A methionine sat on one of the helices of this site, its flexible, oily side chain flanked by other hydrophobic residues, with charged ones farther out. It belonged to the target, a protein kinase domain-containing protein from Fagales, of which the sequence here may be just one domain. The binder was a 63-residue, two-helix minibinder.

Target: MGTIGYIAPEYGSEGRVSTKGDIYSYGMILLEMITRKKPTDEIFVGELGMRQWIASLRDRMEVVDDGLLRIEDGRDVTALQTILSSILELGLRCSEELPNGRLDIKDVVAKVNKIKLTLLGNRNRGV

Starting binder: MAKSVREIYEELFDDLLEAGEARKRNPPDEDGDPEAEEDWEEWLEEIAERQERAYDRLLRAAQ

Here is the predicted structure of the unmutated complex.
């Protein structure tokens, strides 16, 4: 049973997802993990949704859950912010309103792998 | 010992890559298999739930 907020906007109540509907769902998971808010969170009412909320902020990093940033020691905060910013950007690219605006799965996998490699390369920076 | 934020994200990326690589091997087609698409959504939801639980444990340990 899929959660309504994760289903691409072009999907009908009984219908097929587009070939890019799976990318939309992937993107919404990424955004949820950064903000720690489900796309169905009660704050998202009327015209306000996850993407509109992120777009409404001058600094997109303001959507990042504050608890995540506070539990790092000072050595890794900048590295974490860079990783979180990359995940946020990827999530937005996967969840574009129009299917043709979304990355395809090959590009998504490549970008996730790149973010992971950046995370691994940063492990010694705060020494 | 509680997992670090770094370890939590490493596990997240491993899970996401596993799902993404599987999707590359078996991409959706025009006919669409509704059961396969529901399985995809469920897999992603399980990844999100595991990571949310890991974050909850980490945040509680930091208090």
């Amino acid at each position: 049973m899929g959660t309504i907020g994760y289903i691409a906007p072009e999907y009908g109540s009984e219908g097929r997802v587009s070939t890019k509907g799976d990318i939309y769902s992937y993107g919404m998971i990424l955004l949820e993990m950064i903000t720690r808010k489900k796309p169905t969170d009660e704050i998202f009412v009327g015209e306000l949704g996850m993407r509109q909320w992120i777009a409404s902020l001058r600094d997109r990093m303001e959507v990042v859950d504050d608890g995540l940033l506070r539990i790092e020691d000072g050595r890794d905060v900048t590295a974490l912010q860079t990783i979180l910013s990359s995940i946020l950007e990827l999530g937005l690219r996967c969840s574009e309103e129009l299917p043709n605006g979304r990355l395809d799965i090959k590009d998504v996998v490549a970008k996730v792998n790149k973010i992971k490699l950046t995370l691994l390369g940063n492990r010694n920076r705060g020494v | 010992m509680a997992k670090s934020v770094r370890e939590i994200y490493e596990e997240l990326f491993d899970d996401l890559l596993e799902a993404g690589e599987a999707r590359k091997r078996n991409p959706p087609d025009e006919d669409g298999d509704p059961e396969a698409e529901e399985d995809w959504e469920e897999w992603l939801e399980e990844i999100a739930e595991r990571q949310e639980r890991a974050y909850d444990r980490l945040l509680r340990a930091a208090q």

All structures and outcomes were computed, and none was confirmed by experiment. In each round, a script made three swaps in the best binder so far, called the template.

## Round 1: E10D/E37V/W40H

Binder E10 lay against target L119 and L120, E37 against target V17, and W40 against target D22 and Y26. At a quick pass, the swaps seemed to hurt predicted binding badly. The binder took a different pose, with H40 at target R36 and G67, while D10 and V37 found no lasting partner. Removing contacts on both helices may have unseated it.

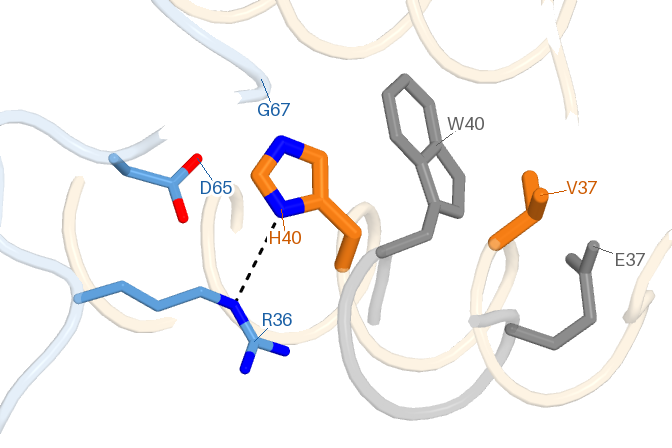
W40H and E37V near target R36, D65 and G67, with the old binder laid onto the new pose (old side chains gray, new orange, target blue). In every panel, a dashed line is a polar contact in that particular model; the discussion ignores those that don't recur across predictions.

## Round 2: D14W/G20Y/E52W

Binder D14 and E52 formed salt bridges with target K116 and R36, and G20 grazed target I105 and V109. The variant was predicted to be a much weaker binder than the template. It could not be placed reliably. Bulky rings may have crowded the interface while removing the charge pairing.

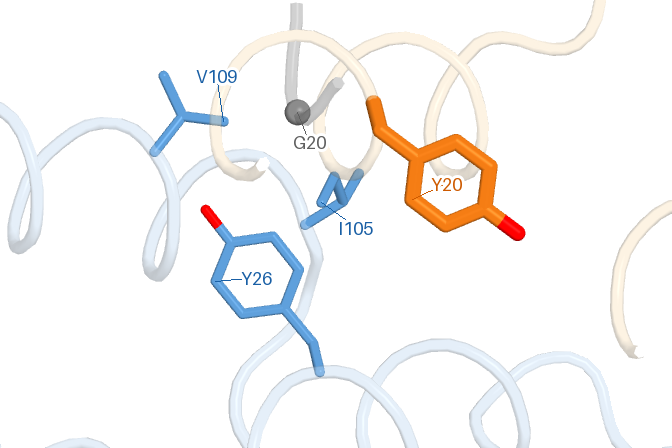
G20Y near target Y26, I105 and V109, with the variant laid onto the template's pose.

## Round 3: F13H/L16F/E52L

Binder F13 nestled among target I83, I87, V112, I115, K116 and L119. L16 met target Y26, and E52 paired with target R36. The computed effect on binding was strongly negative, and no dependable pose emerged. Polar histidine plausibly suited that oily pocket poorly, though the other swaps could have contributed.

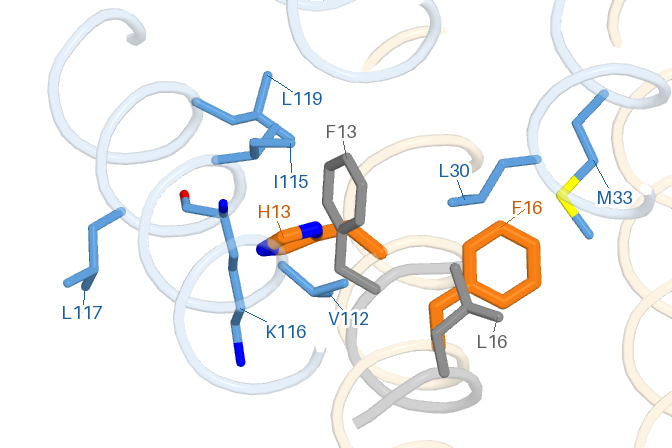
F13H and L16F near target L30, M33, V112 and L119, with the variant laid onto the template's pose.

## Round 4: Y9F/F13K/D56S

Binder Y9 rested on target L84 and I87, F13 filled its pocket, and D56 paired with target R36. These swaps seemed to damage modelled binding severely, leaving the pose uncertain. Burying a charged lysine among hydrophobic side chains is costly, which made F13K the likeliest cause.

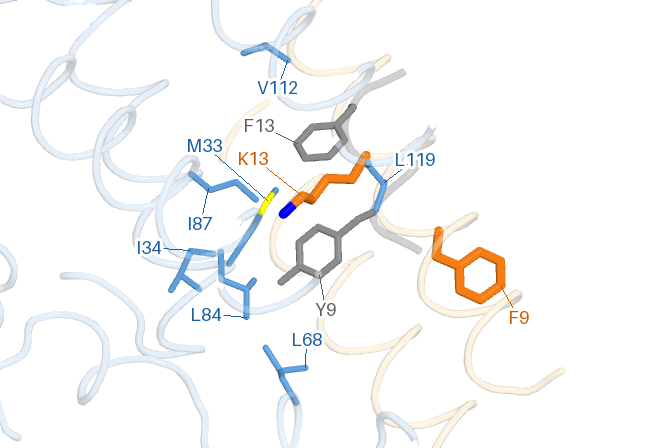
Y9F and F13K near target L84, I87, V112 and L119, with the variant laid onto the template's pose.

## Round 5: Y9R/E10H/R23V

Binder Y9 contacted target L84 and I87, E10 lay on target L119 and L120, and R23 formed a salt bridge with target D22. This variant was predicted to bind more weakly than the template.

In a shifted pose, R9 and H10 hydrogen-bonded to the target backbone at R70 and V127, respectively, while V23 kept only target I105. Losing the D22 bridge and F13's contact with target I115 may have outweighed the new bonds.

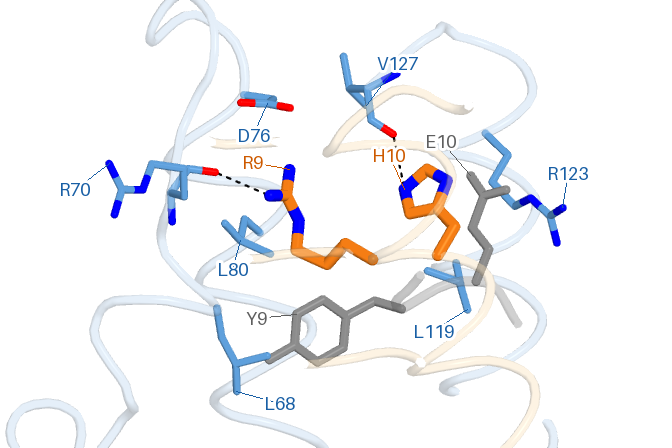
Y9R and E10H near target R70, L80, L119 and V127, with the old binder laid onto the new pose.

## Round 6: R6D/W40H/A48R

Binder R6 lay against target L119 and R123, W40 against target D22 and Y26, and A48 against target I29. The effect on predicted binding was strongly positive, and this design became the template.

The pose shifted. D6 paired with target R75, despite the like charge of target D73 nearby. H40 hydrogen-bonded to target S25, and R48 stretched along target Y6 and I29 to form a salt bridge with E32. Binder L16 also gained target L30 and M33. Better charge matching was a plausible reason, since an acid replaced an arginine beside target arginines. W40H had also appeared in round 1, so its worth could not be separated from its companions'.

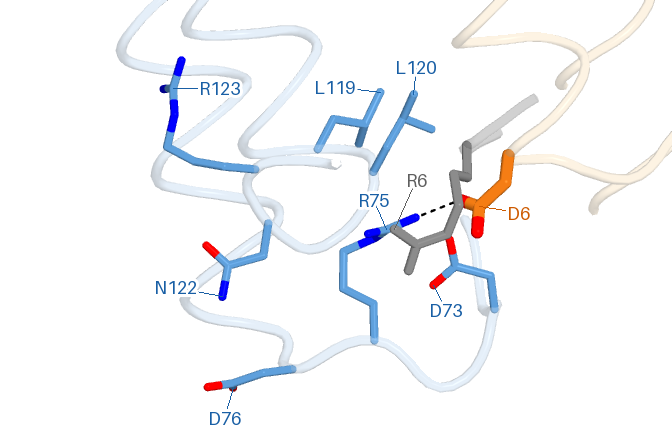
R6D near target D73, R75, L119 and R123.

## Round 7: E41Q/E52K/L58M

Binder E41 touched target T3, E52 now only brushed target R36 and K38, and L58 lay on target I71. The swaps seemed to cut predicted binding sharply. Q41 and M58 kept their partners, but binder L16 lost target M33. K52 put a positive charge near target R36, so repulsion was possible, though the contacts did little to explain so large a drop.

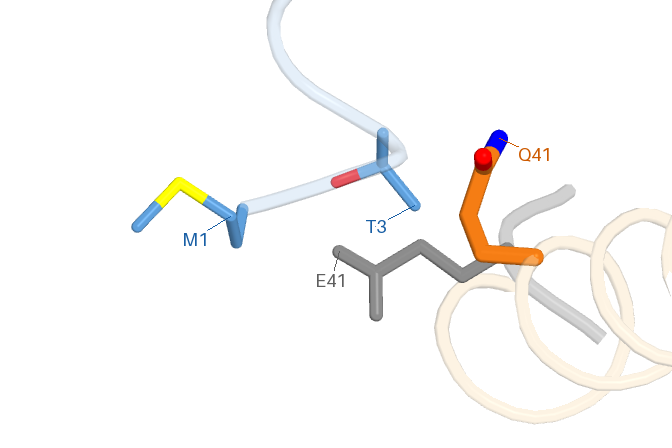
E41Q near target M1 and T3.

## Round 8: L17F/E21R/E52Q

Binder L17 sat against target V109, V112 and N113, E21 touched target V109, and E52 skimmed target R36 and K38. The variant was a far weaker binder in the prediction, with no trustworthy pose. Phenylalanine may have been too bulky, and the other swaps removed acids facing a lysine-rich surface.

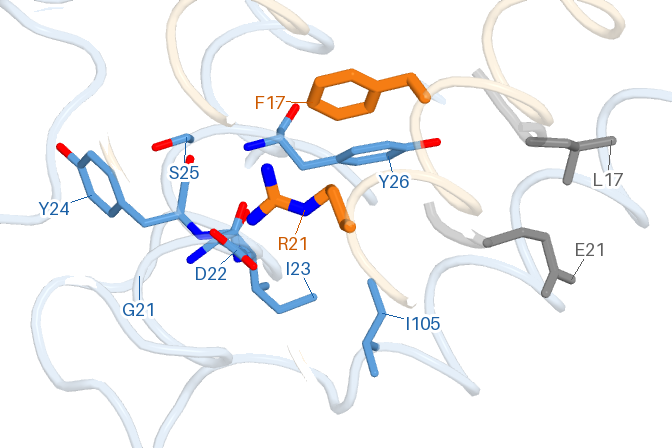
L17F and E21R with target D22, Y26 and I105, the variant laid onto the template's pose.

## Round 9: Y9N/F13I/D29N

Binder Y9 now leaned on target L119, F13 occupied its pocket, and D29 grazed target V17. The modelled effect on binding was heavily negative, and the binder's position was unresolved. Isoleucine kept position 13 hydrophobic, so the pocket may have needed the size and flat shape of phenylalanine, although Y9N removed a ring too.

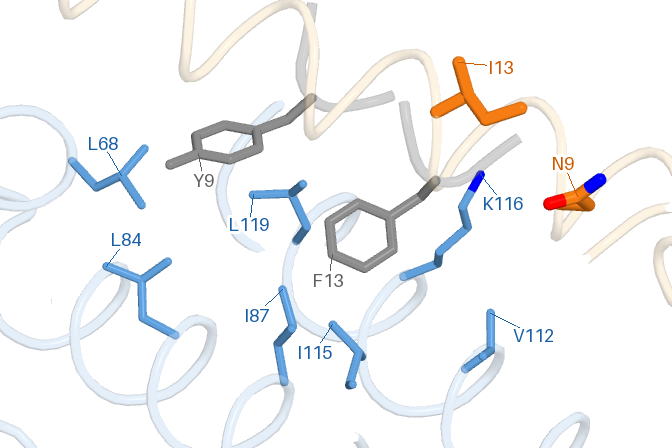
F13I and Y9N near target I87, V112, I115 and L119.

## Round 10: E30Q/Q51R/L59D

The backbone of binder E30 hydrogen-bonded to target R16, Q51 hydrogen-bonded to target E32 and R36, and L59 touched target G67. At first look, the swaps hurt computed binding greatly.

R51 and D59 formed salt bridges with target E32 and R36, respectively. However, Q30 lost its contact, and binder L44 came away from target Y6 and I29. The new charge pairs apparently could not make up for looser packing along the second helix.

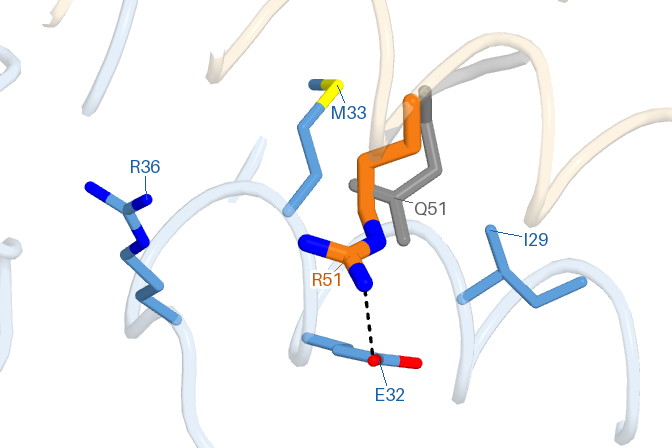
Q51R near target I29, E32, M33 and R36.

## Round 11: S4T/Y9R/L59D

Binder S4 had no regular partner, Y9 lay on target L119, and L59 touched target G67. This variant was predicted to be a stronger binder than the template and replaced it.

R9 ran along target L68 and L80 and hydrogen-bonded to the backbone of L68 and R70. Arginine suits such a spot, with a stem that packs and a tip that donates hydrogen bonds. D59 paired with target R36, T4 barely reached the target, and binder V5 gained a backbone bond to target E72. Firmer anchoring of the helix ends may explain the gain. Y9R and L59D had each appeared in a losing round, so context evidently mattered.

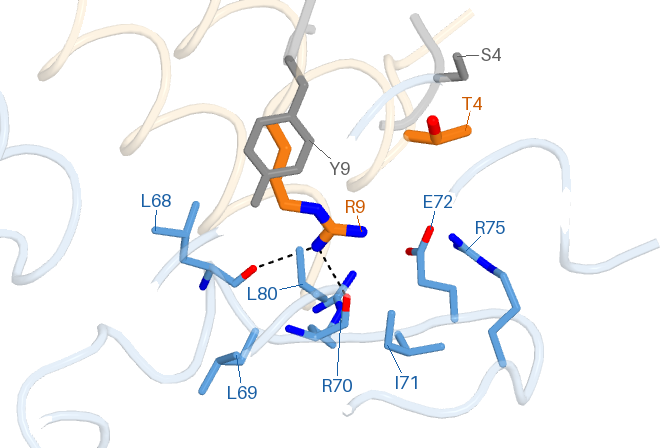
Y9R and S4T near target L68, R70, E72 and L80.

## Round 12: L44E/L58E/A61V

Binder L44 packed against target T3, Y6 and I29, L58 touched target G67, and the backbone of A61 bonded to target R70. The effect on expected binding was severely negative, with no credible pose. Charging two leucine positions probably spoiled their packing, especially on the largely nonpolar patch at Y6 and I29.

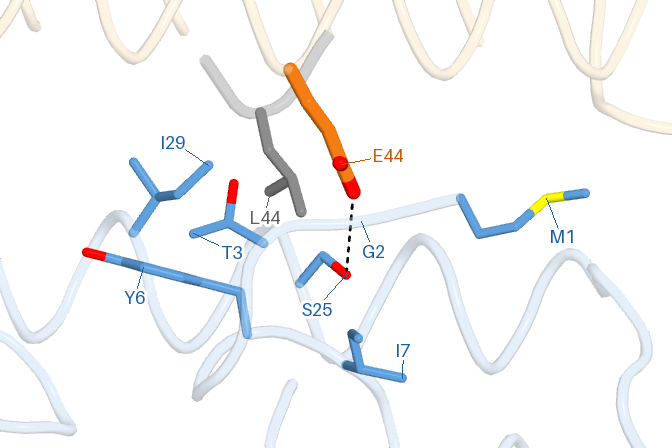
L44E near target T3, Y6, S25 and I29.

## Round 13: E21L/A22E/I47T

Binder E21 touched target V109, A22 had no steady partner, and I47 rested on target I29. The swaps appeared to weaken predicted binding substantially.

L21 spread across target V109, V112 and K116, E22 stayed unengaged, and T47 kept target I29. Farther off, binder V5 lost its bond to target E72, and E7 its bridge to target R123. The added hydrophobic contact may have come at the expense of the first helix's polar anchors.

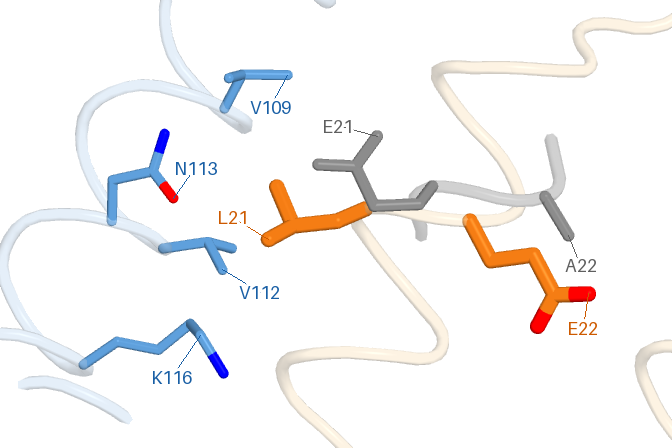
E21L and A22E near target V109, V112, N113 and K116.

## Round 14: E7Q/E10D/L12M

Binder E7 and E10 both formed salt bridges with target R123, and L12 lay on target M33. The variant was modelled as a stronger binder and was carried forward as the template.

Q7 let go of the target, D10 kept the R123 bridge, and binder D6 gained one. M12 reached target L68 as well as M33. Methionine's longer reach and the rearranged charge pairing could both have helped. Unlike in round 1, D10 had an arginine partner.

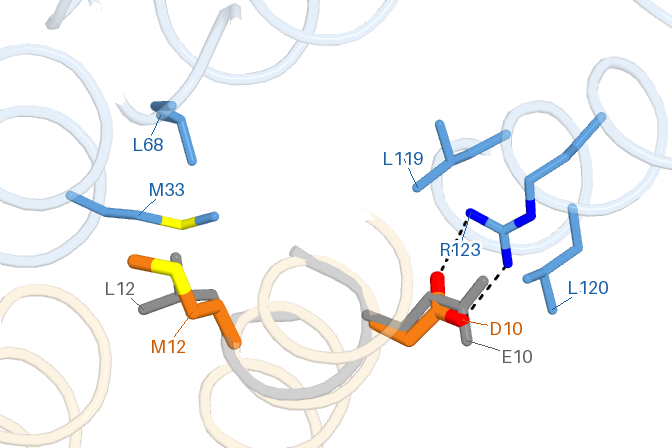
E10D and L12M near target M33, L68 and R123.

## Round 15: E11D/D14L/E38R

Binder D14 paired with target K116, while E11 and E38 had no consistent contacts. The predicted effect on binding was markedly negative.

L14 lay against target K116, L119 and L120, D11 brushed target R123, and R38 stayed free. Binder D6 lost R123, and R9 lost its bond to target L68. Hydrophobic contact seemed a poor substitute for the K116 salt bridge.

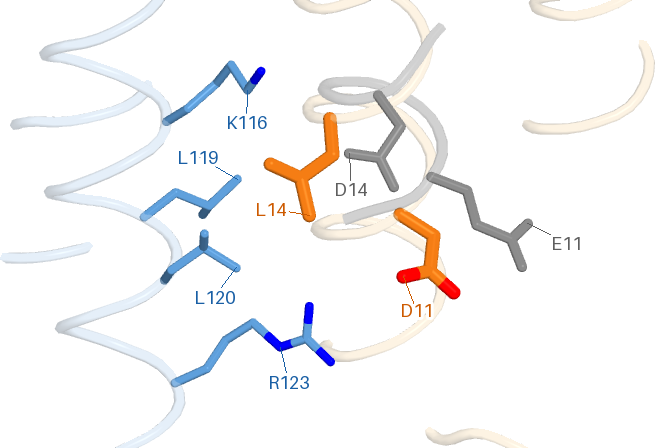
D14L and E11D near target K116, L119, L120 and R123.

## Round 16: D14L/L16V/E21L

Binder D14 bridged to target K116, L16 met target Y26, L30 and M33, and E21 touched target V109. These swaps seemed to lower computed binding steeply.

L14 and L21 made broader nonpolar contacts, but the shorter V16 kept only target M33. Binder D6 and D10 both lost their bridges to target R123. As in round 15, replacing D14 coincided with disturbed charge pairing nearby, which suggested that it helped position the helix.

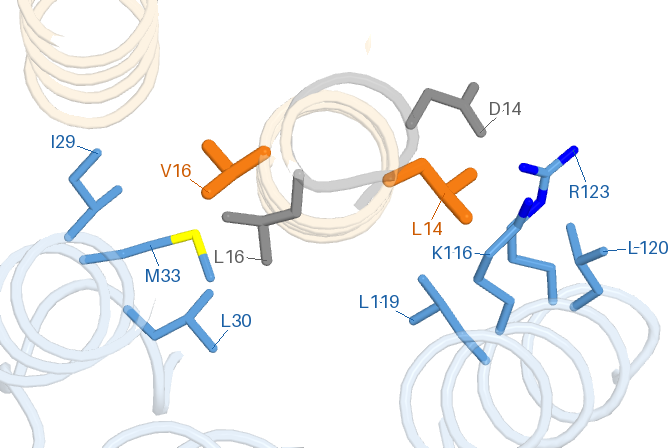
L16V and D14L near target L30, M33, K116 and R123.

## Round 17: L16V/E21L/L44V

Binder L16 contacted target Y26, L30 and M33, E21 touched target V109, and L44 covered target T3, Y6, S25 and I29. This variant was expected to bind far more weakly than the template.

V16 again kept only target M33, L21 added target V112, and V44 lost target S25. Valine is shorter than leucine and less comfortable in a helix, and either could have mattered. With D14 intact, the drop showed that D14L was not needed for such a loss.

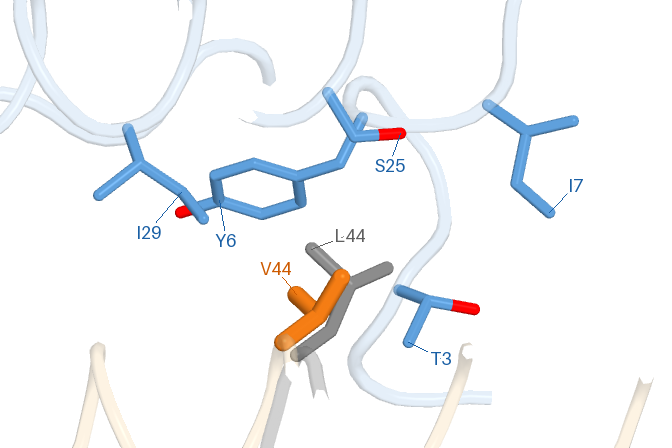
L44V near target T3, Y6, S25 and I29.

## Round 18: L44Q/I47L/A61I

Binder L44 sat on the patch around target Y6, I47 touched target I29, and the backbone of A61 bonded to target R70. The effect on modelled binding was negative.

The pose shifted, and Q44 left the patch to hydrogen-bond with target D22. L47 spread over target S25, Y26 and I29, while I61 kept the R70 bond and added target G67. Binder D6 lost its bridge to target R75. Broader packing at 47 may have only partly made up for the missing L44.

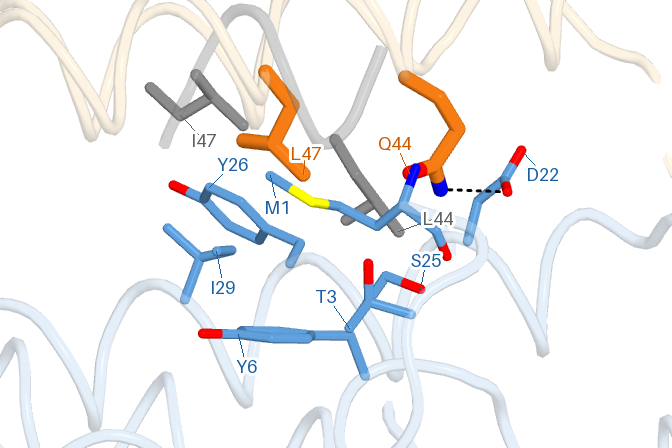
L44Q and I47L near target Y6, D22, S25, Y26 and I29.

## The best design

The round 14 design was the best overall, with a confidently modelled interface and far better predicted binding than the start. It carried S4T/R6D/E7Q/Y9R/E10D/L12M/W40H/A48R/L59D.

Final binder: MAKTVDQIRDEMFDDLLEAGEARKRNPPDEDGDPEAEEDHEEWLEEIRERQERAYDRLDRAAQ

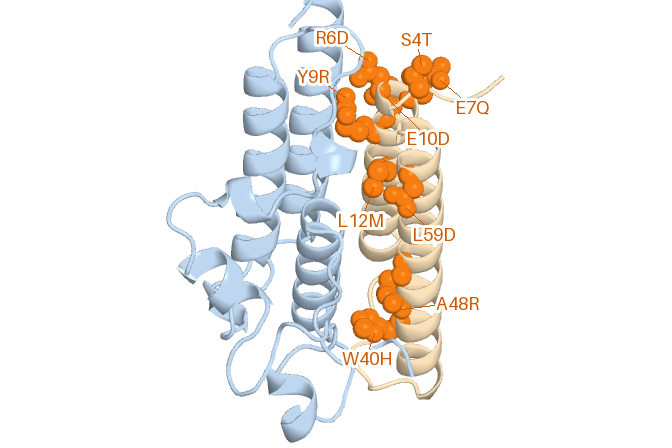
The whole final complex, target pale blue and binder pale orange, with side chains that differ from the start as orange spheres.

## What the target wanted

No swap was tested alone, so these preferences remained inferences. The predictions favored a hydrophobic center: binder F13 in the pocket around target I87, I115 and L119, M12 and L16 against target M33, L17 at target V112, and L44 over target Y6 and I29.

Around it, they favored matched charges, with binder aspartates at 6 and 10 for target R75 and R123, at 14 for K116, and at 59 for R36. Binder E52 ended up paired with target K38, and R23 with target D22. In the final pose, binder R9 suited the target backbone at L68 and R70, H40 bonded to target S25, and R48 lay along target Y6 and I29, no longer bridging to E32.

The predictions disfavored every variant that replaced binder F13, L16, L44, D14, E21 or E52. The changes to avoid were shrinking or polarizing the central side chains, and trading these acids for hydrophobic or basic residues, even where that added contacts.